The antibody covered the edge of a small β-sheet, its adjoining loops and part of a neighbouring helix on a DRBM domain-containing protein from Erysiphe neolycopersici. This surface mixed aromatic side chains, acidic groups and exposed backbone. All structures and outcomes described here came from computation, and none was measured by experiment.

Target sequence: MAGKYQVLLRILCVARGWDRPEYEIVKGNCGFYVIVVVNGYSFTGEEAYELDYAKELAAQEAYNYFK

Starting antibody, heavy and light variable domains: VH: EVQLVESGGGLVQPGGSLRLSCAASGFTSSIYLAHWVRQAPGKGLEWVASINTNLGLTSYADSVKGRFTISADTSKNTAYLQMNSLRAEDTAVYYCARGRGDGSPGLVFPGYFEYWGQGTLVTVSS VL: DIQMTQSPSSLSASVGDRVTITCRASQSSRSTLAWYQQKPGKAPKLLIYSASNLQSGVPSRFSGSRSGTDFTLTISSLQPEDFATYYCQQLYPLLLVWTFGQGTKVEIK

This is the structural model for those sequences.
Amino acid sequence: MAGKYQVLLRILCVARGWDRPEYEIVKGNCGFYVIVVVNGYSFTGEEAYELDYAKELAAQEAYNYFK
Amino acid sequence: EVQLVESGGGLVQPGGSLRLSCAASGFTSSIYLAHWVRQAPGKGLEWVASINTNLGLTSYADSVKGRFTISADTSKNTAYLQMNSLRAEDTAVYYCARGRGDGSPGLVFPGYFEYWGQGTLVTVSS
Amino acid sequence: DIQMTQSPSSLSASVGDRVTITCRASQSSRSTLAWYQQKPGKAPKLLIYSASNLQSGVPSRFSGSRSGTDFTLTISSLQPEDFATYYCQQLYPLLLVWTFGQGTKVEIK
Repeated sequence: MAGKYQVLLRILCVARGWDRPEYEIVKGNCGFYVIVVVNGYSFTGEEAYELDYAKELAAQEAYNYFK
Repeated sequence: EVQLVESGGGLVQPGGSLRLSCAASGFTSSIYLAHWVRQAPGKGLEWVASINTNLGLTSYADSVKGRFTISADTSKNTAYLQMNSLRAEDTAVYYCARGRGDGSPGLVFPGYFEYWGQGTLVTVSS
Repeated sequence: DIQMTQSPSSLSASVGDRVTITCRASQSSRSTLAWYQQKPGKAPKLLIYSASNLQSGVPSRFSGSRSGTDFTLTISSLQPEDFATYYCQQLYPLLLVWTFGQGTKVEIK
């Protein structure tokens, strides 16, 4: 189940001719926030205990914005 | 049709305070992301401050940190820059700027500025 | 240490010339770069976003490219209306800092 929105977001960027998504990891109090940069915009999801899930949440926000 | 209008510039003495406003109109979403960029006479562009009211995030250039405060009132589609302890080097035209897509869930900041106001001049002089 | 190094600071060229302006990021960046045009007494205007994408309404003679931390704005055939100052700009998303290059003034003979 890993990376559904991360995969969708990468496919979207390829289809649009954009650079691939770039992820920045920020430690939070209880886990991680991830900031993803797509087409010059930054997105974040909620803090998550697992890094890959935090990446997925950020990717979901970016994907939903651009779809 | 979309427009950003800065106001509140003027002449102020060193150590003084001034509040700038940026009124937005013609946008399809409320202002919750805003940016201030300044340009000293004959000089280049310098980013000053940014706000995201949805996430409660502000960011400031080191040159203004602790002296300037950015805020926004989404019900009035207006952003503000409160400038305290002004110095001569703060003399500049102050632009407000916005990226597109304000109002979207999870958007932290756009990486680039699609919309600009026409600027308001702040002169800090004895 | 976050800096954008833009070069040259000024140039003089004739109508029809190919003009190249360069920005170098001071460190490897995952964020992308924009180019702006500013004419005297006016606000800046976005030309290029995401290093190479042309903003709507911008003439096709403008283009942008990236090689590592080096970014280039090219005007393929300079026109009289291209007299302006050009700025690059980048977001450092972890630090939440926007940085502009110092600008390149293009003068047309």

Residues are numbered sequentially along each chain, not by an antibody convention. At the outset, heavy CDR3 ran alongside target Gly40 to Thr44, pairing backbone with backbone, while the light chain reached target Asp19, Glu22, Glu24, Val37 and Asn39. This antibody was the initial working design.

The first design had glycine in place of light Leu94, in CDR3, and was predicted to impair binding. Leucine had rested against target Glu24, and without it no reliable bound structure emerged. Glycine removes a side chain and loosens the backbone, and either effect could have unsettled the loop.

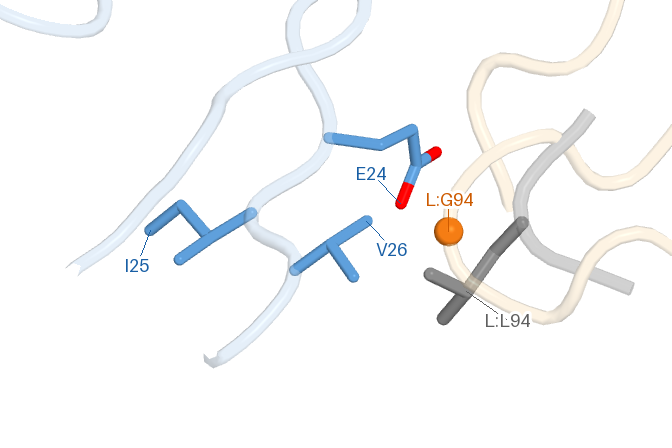
Glycine in place of light Leu94 near target Glu24, Ile25 and Val26, with the old side chain gray, the new residue orange and the target blue, as in all close-ups. Dashes in these pictures mark polar contacts in a single prediction; some don't hold up in repeat predictions, and the text doesn't count them.

Glutamate in place of heavy Arg100, together with threonine in place of heavy Gly111, left predicted affinity about the same. Arginine's hydrogen bonds to target Tyr41 disappeared, as did the packing of heavy Tyr112 on that ring. Threonine kept the backbone bond to target Gly40, added another through its hydroxyl, and lay against Gly40 and Tyr41. Gains and losses may have cancelled, and the working design was unchanged.

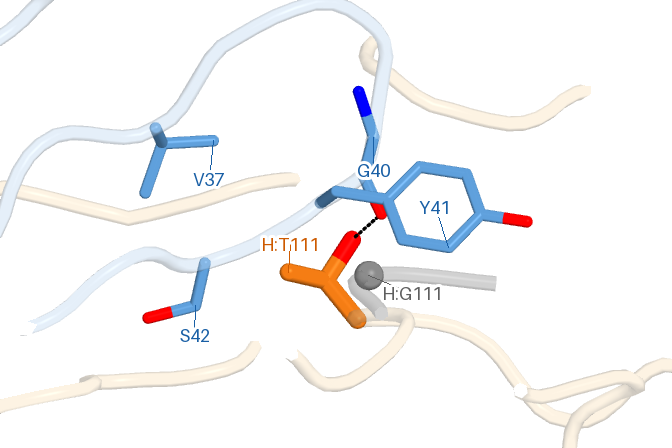
Threonine in place of heavy Gly111 beside target Val37, Gly40, Tyr41 and Ser42.

Valine in place of heavy Pro110, in CDR3, was predicted to improve binding greatly. Both residues packed against target Tyr41, and a salt bridge from light Arg66 to target Asp19 was lost, so the contacts did not explain the gain. Valine favors an extended backbone and may have suited a loop lying along a strand. This became the working design.

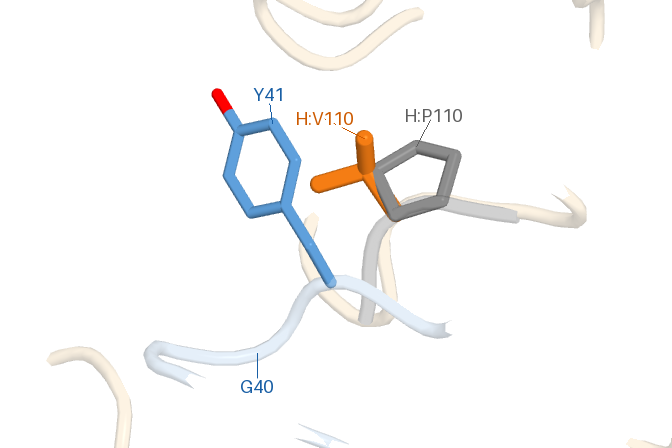
Valine in place of heavy Pro110 beside target Gly40 and Tyr41.

The next design put glutamate in place of heavy Arg100, proline in place of heavy Val110, threonine in place of heavy Gly111 and phenylalanine in place of light Trp98. Predicted affinity decreased sharply. Threonine again bonded to target Gly40, and heavy Tyr112 gained a hydrogen bond to target Tyr41, but light Ser31 lost a backbone bond to Gly40. Neither the glutamate nor the phenylalanine made a steady contact. Given the preceding result, the return to proline was the likeliest cause.

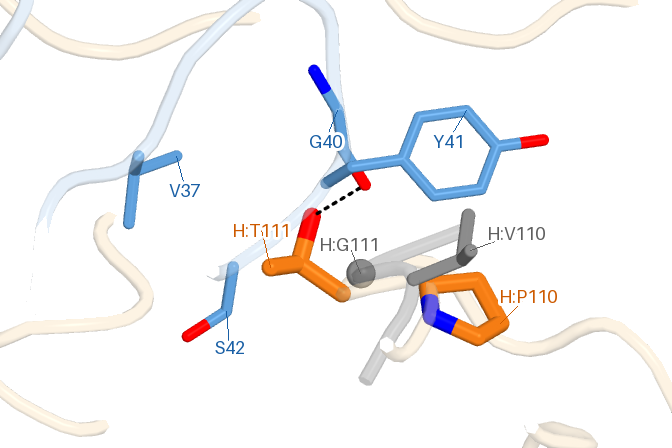
Threonine in place of heavy Gly111 and proline in place of heavy Val110, with target Val37, Gly40, Tyr41 and Ser42.

Phenylalanine in place of heavy Gly101 and aspartate in place of heavy Gly106 were together predicted to be very harmful. Gly101 had only grazed target Tyr41 and Tyr65, whereas Gly106 had bonded to the backbone of target Thr44. The variant could not be placed with confidence. Either side chain might have crowded the loop or prevented a bend that glycine allowed.

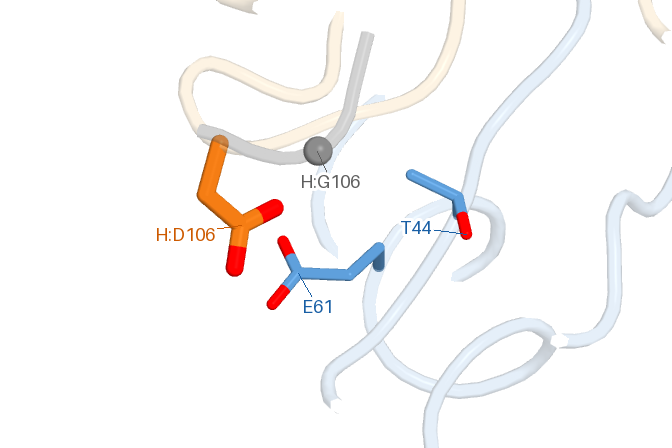
Aspartate in place of heavy Gly106, laid onto the working design's pose near target Thr44 and Glu61.

With arginine in place of light Asn53, in CDR2, predicted affinity hardly moved. Asparagine had skimmed target Gly17, Trp18 and Asn39. The longer arginine formed a hydrogen bond to the Gly17 backbone, but light Ser31 lost its bond to target Gly40. The exchange appeared even and was not kept.

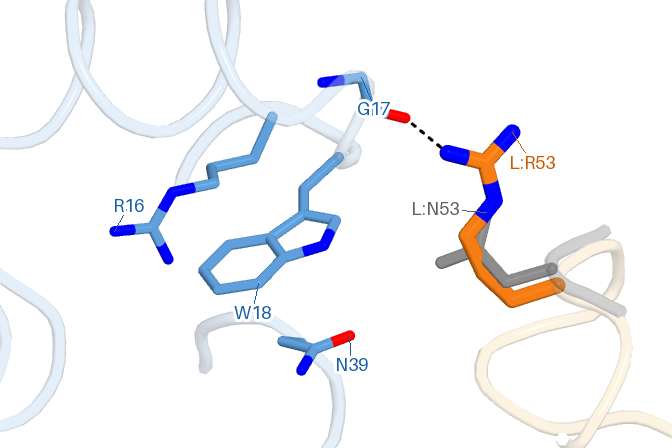
Arginine in place of light Asn53 near target Arg16, Gly17, Trp18 and Asn39.

A design with phenylalanine in place of light Arg30 and arginine in place of light Pro93 was predicted to impair binding. Phenylalanine packed on target Glu22, which Arg30 had scarcely reached. The new arginine retained proline's contact with target Val37 and formed salt bridges to Glu22 and Glu24. These favorable-looking contacts did not account for the decline. Exposed salt bridges often yield little, and proline may have helped shape light CDR3.

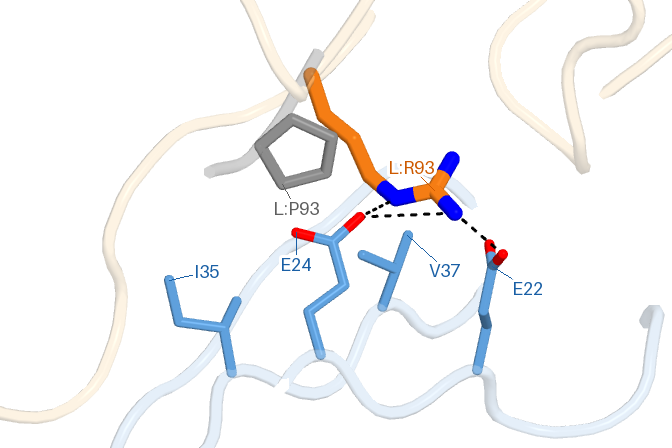
Arginine in place of light Pro93 among target Glu22, Glu24, Ile35 and Val37.

Another design combined alanine in place of heavy Asp102, arginine in place of heavy Leu107, tryptophan in place of heavy Val108 and asparagine in place of light Arg30. Predicted affinity fell steeply, and no dependable complex was obtained. Asp102 and Arg30 had been marginal contacts, but Leu107 had packed on target Tyr41 and Phe43, and Val108 on Ser42 through Thr44. Adding charge and bulk at this central patch was a plausible cause, although neither change was tested alone.

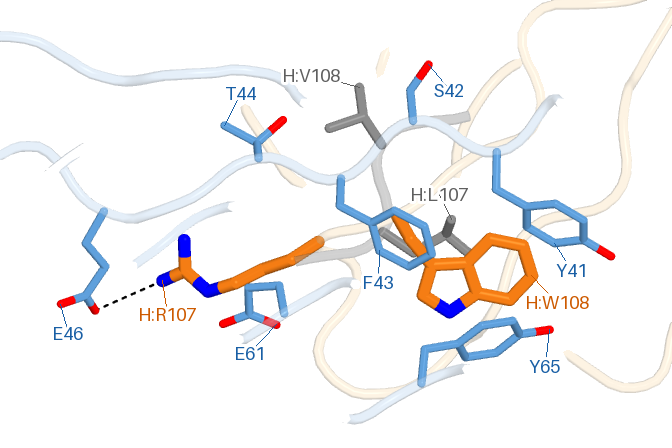
Arginine in place of heavy Leu107 and tryptophan in place of heavy Val108, with target Tyr41 through Thr44, Glu46, Glu61 and Tyr65.

Phenylalanine in place of heavy Tyr112, paired with arginine in place of light Leu94, was predicted to be helpful. The aromatic ring stayed on target Tyr41 but no longer packed on Gly40. Where leucine had simply lain against target Glu24, arginine bonded to it through its own backbone and reached target Val26. This wider reach may have helped, though the two contributions could not be separated. Both substitutions entered the working design.

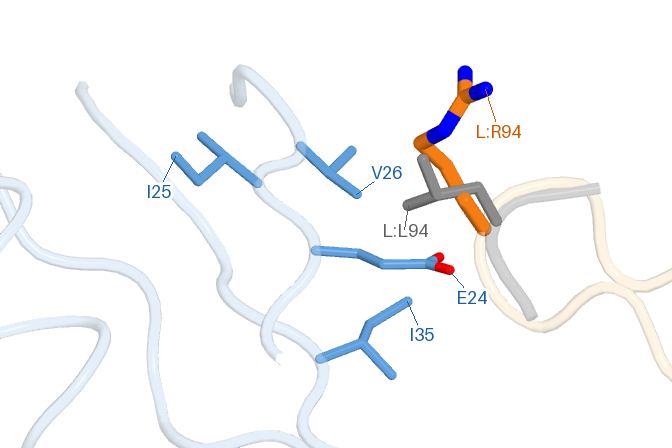
Arginine in place of light Leu94 near target Glu24, Ile25, Val26 and Ile35.

Isoleucine in place of light Arg30, in CDR1, was predicted to be harmless but brought no gain. In the current working design, arginine packed on target Glu22 and formed a salt bridge with it, whereas isoleucine made only glancing contact. The bridge therefore seemed dispensable. Arginine remained in the working design.

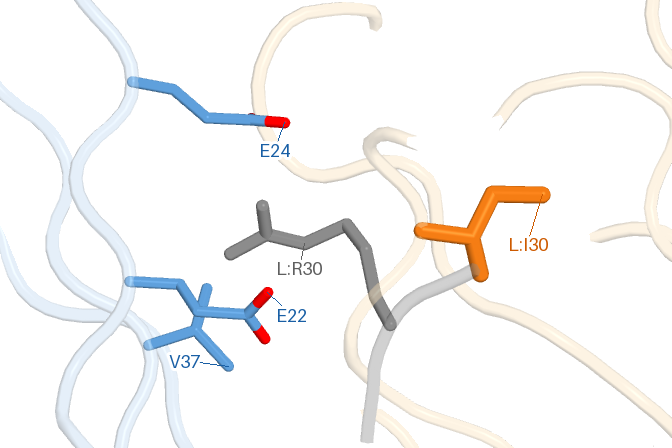
Isoleucine in place of light Arg30 near target Glu22, Glu24 and Val37.

The following design altered the light chain, with isoleucine in place of Arg30, asparagine in place of Ser31, arginine in place of Asn53 and glutamine in place of Leu91. Predicted affinity increased. Isoleucine gave up the salt bridge but now packed on target Glu22, Glu24 and Val37. Asparagine, replacing a weakly engaged serine, bonded to target Asp19 and, through its backbone, to Glu22. Arginine traded a bond to target Asn39 for one to the Gly17 backbone and lay against Trp18, while glutamine just brushed target Ser42. The isoleucine and arginine had each been neutral alone, so the benefit may have come from the other substitutions or from the combination. All four were carried forward.

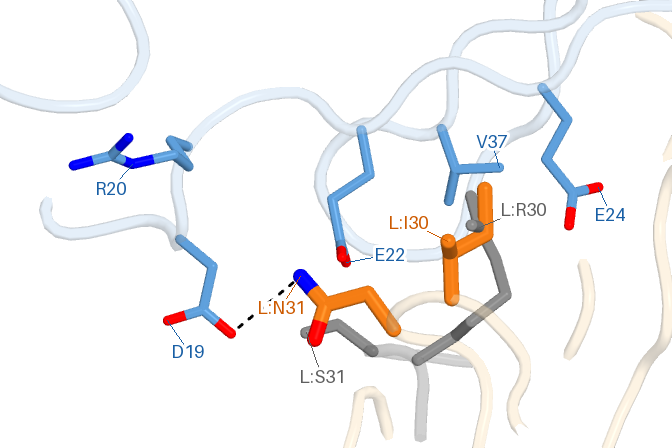
Asparagine in place of light Ser31 and isoleucine in place of light Arg30, with target Asp19, Arg20, Glu22, Glu24 and Val37.

Asparagine in place of heavy Asp102 and threonine in place of heavy Val108 were jointly predicted to be harmful. Asparagine engaged target Tyr65 more closely than aspartate had. Threonine kept the backbone pairing with target Ser42 and added hydrogen bonds to Thr44, but lost valine's packing on Phe43 and Thr44. The polar bonds may not have repaid the loss of that nonpolar contact.

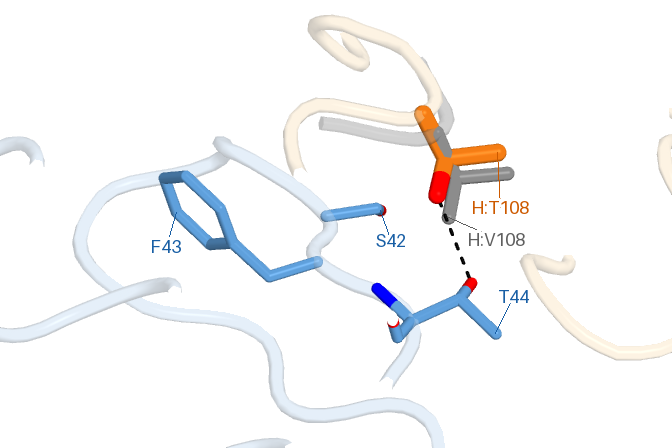
Threonine in place of heavy Val108 beside target Ser42, Phe43 and Thr44.

Lysine in place of light Ser50, in CDR2, was predicted to impair binding severely. Serine had sat lightly against target Asn39 and Gly40. Lysine pressed on both and formed a salt bridge to target Glu22, while light Asn31 lost its bonds to Asp19 and Glu22. The long side chain apparently disrupted its neighbor's interactions.

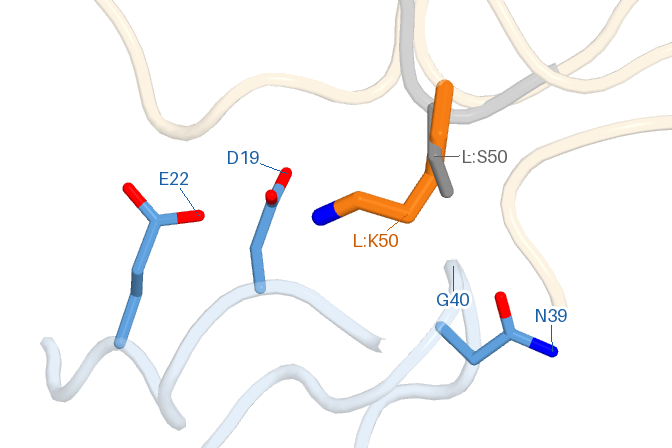
Lysine in place of light Ser50 among target Asp19, Glu22, Asn39 and Gly40.

With threonine in place of heavy Val110 and tyrosine in place of heavy Phe112, predicted affinity decreased greatly. Threonine still packed on target Tyr41, but tyrosine kept only the Gly40 contact and left Tyr41. Each substitution introduced a hydroxyl, suggesting that this aromatic patch preferred nonpolar partners, though their shares of the loss were unknown.

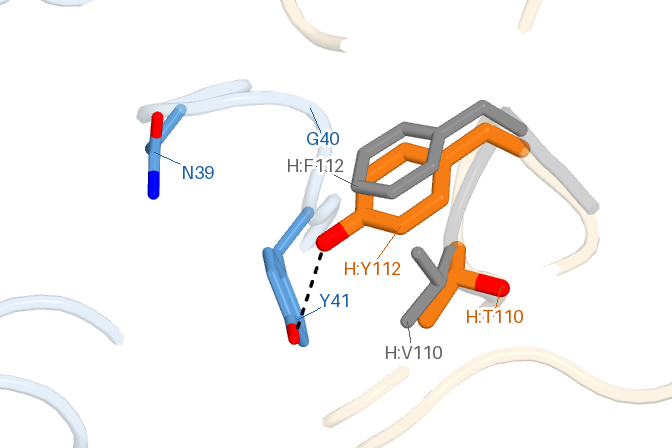
Tyrosine in place of heavy Phe112 and threonine in place of heavy Val110, beside target Asn39, Gly40 and Tyr41.

Valine in place of heavy Gly106 was predicted to be very harmful. It gained packing on target Phe43 and Tyr65 but forfeited the backbone bond to Thr44. A branched residue probably could not adopt the conformation that glycine took here.

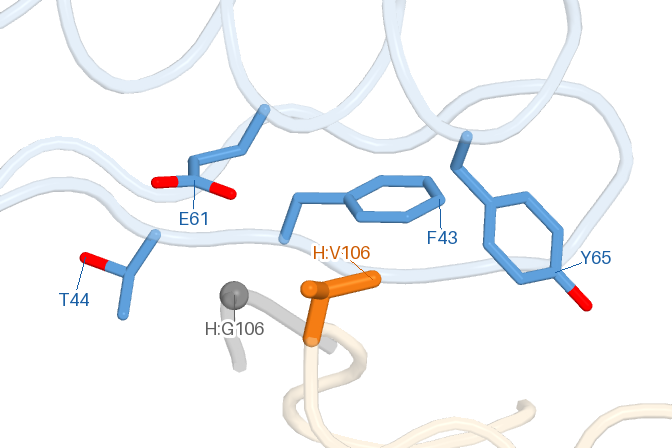
Valine in place of heavy Gly106 near target Phe43, Thr44, Glu61 and Tyr65.

Lysine in place of heavy Gly106, along with glutamine in place of heavy Gly111, lowered predicted affinity markedly. Their backbone bonds to target Thr44 and Gly40 survived, and they added packing on Glu61 and Gly40 respectively, while light Asn31 lost its bond to target Glu22. These modest changes explained little. Every design replacing Gly106 had fared much worse, consistent with a need for glycine's conformational freedom.

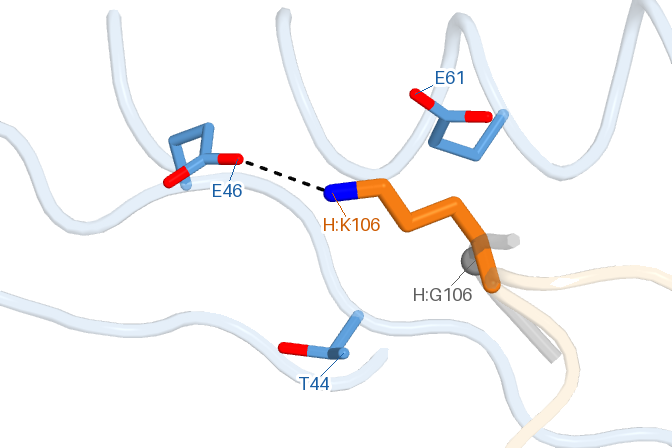
Lysine in place of heavy Gly106 near target Thr44, Glu46 and Glu61.

The best design overall carried heavy Val110 and Phe112 with light Ile30, Asn31, Arg53, Gln91 and Arg94. Its interface was modelled with confidence, and its predicted affinity was far above that of the starting antibody.

Final sequence: VH: EVQLVESGGGLVQPGGSLRLSCAASGFTSSIYLAHWVRQAPGKGLEWVASINTNLGLTSYADSVKGRFTISADTSKNTAYLQMNSLRAEDTAVYYCARGRGDGSPGLVFVGFFEYWGQGTLVTVSS VL: DIQMTQSPSSLSASVGDRVTITCRASQSSINTLAWYQQKPGKAPKLLIYSASRLQSGVPSRFSGSRSGTDFTLTISSLQPEDFATYYCQQQYPRLLVWTFGQGTKVEIK

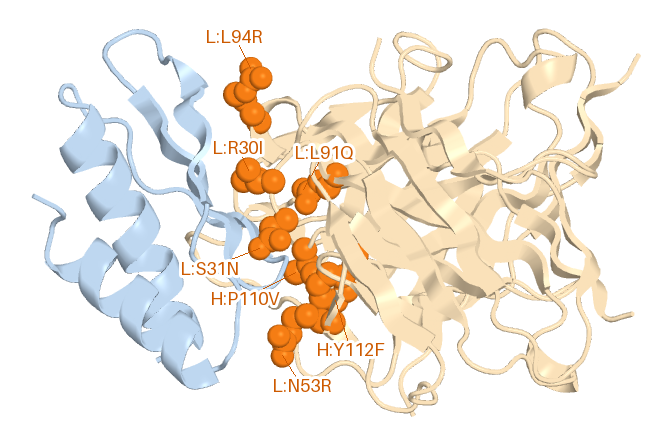
The final complex, with the target pale blue, the antibody pale orange and the side chains that differ from the start as orange spheres.

For this target, the predictions favored a heavy CDR3 that paired its backbone with target Gly40, Ser42 and Thr44 and covered Tyr41 and Phe43 with nonpolar side chains. Valine at heavy 110 and glycine at heavy 106 had the most direct support, with Leu107, Val108 and Phe112 completing the patch. On the light chain, they favored a small residue at 50, retention of Pro93, and a substantial side chain at 94 against target Glu24 and Val26. Light Ile30, Asn31 and Arg53 were favored as part of a group, supplying packing and hydrogen bonds to the target's acidic edge and nearby loop. The changes to avoid were proline at heavy 110, side chains at heavy 106, polar or oversized replacements in the nonpolar patch, and added salt bridges that came at the expense of existing hydrogen bonds.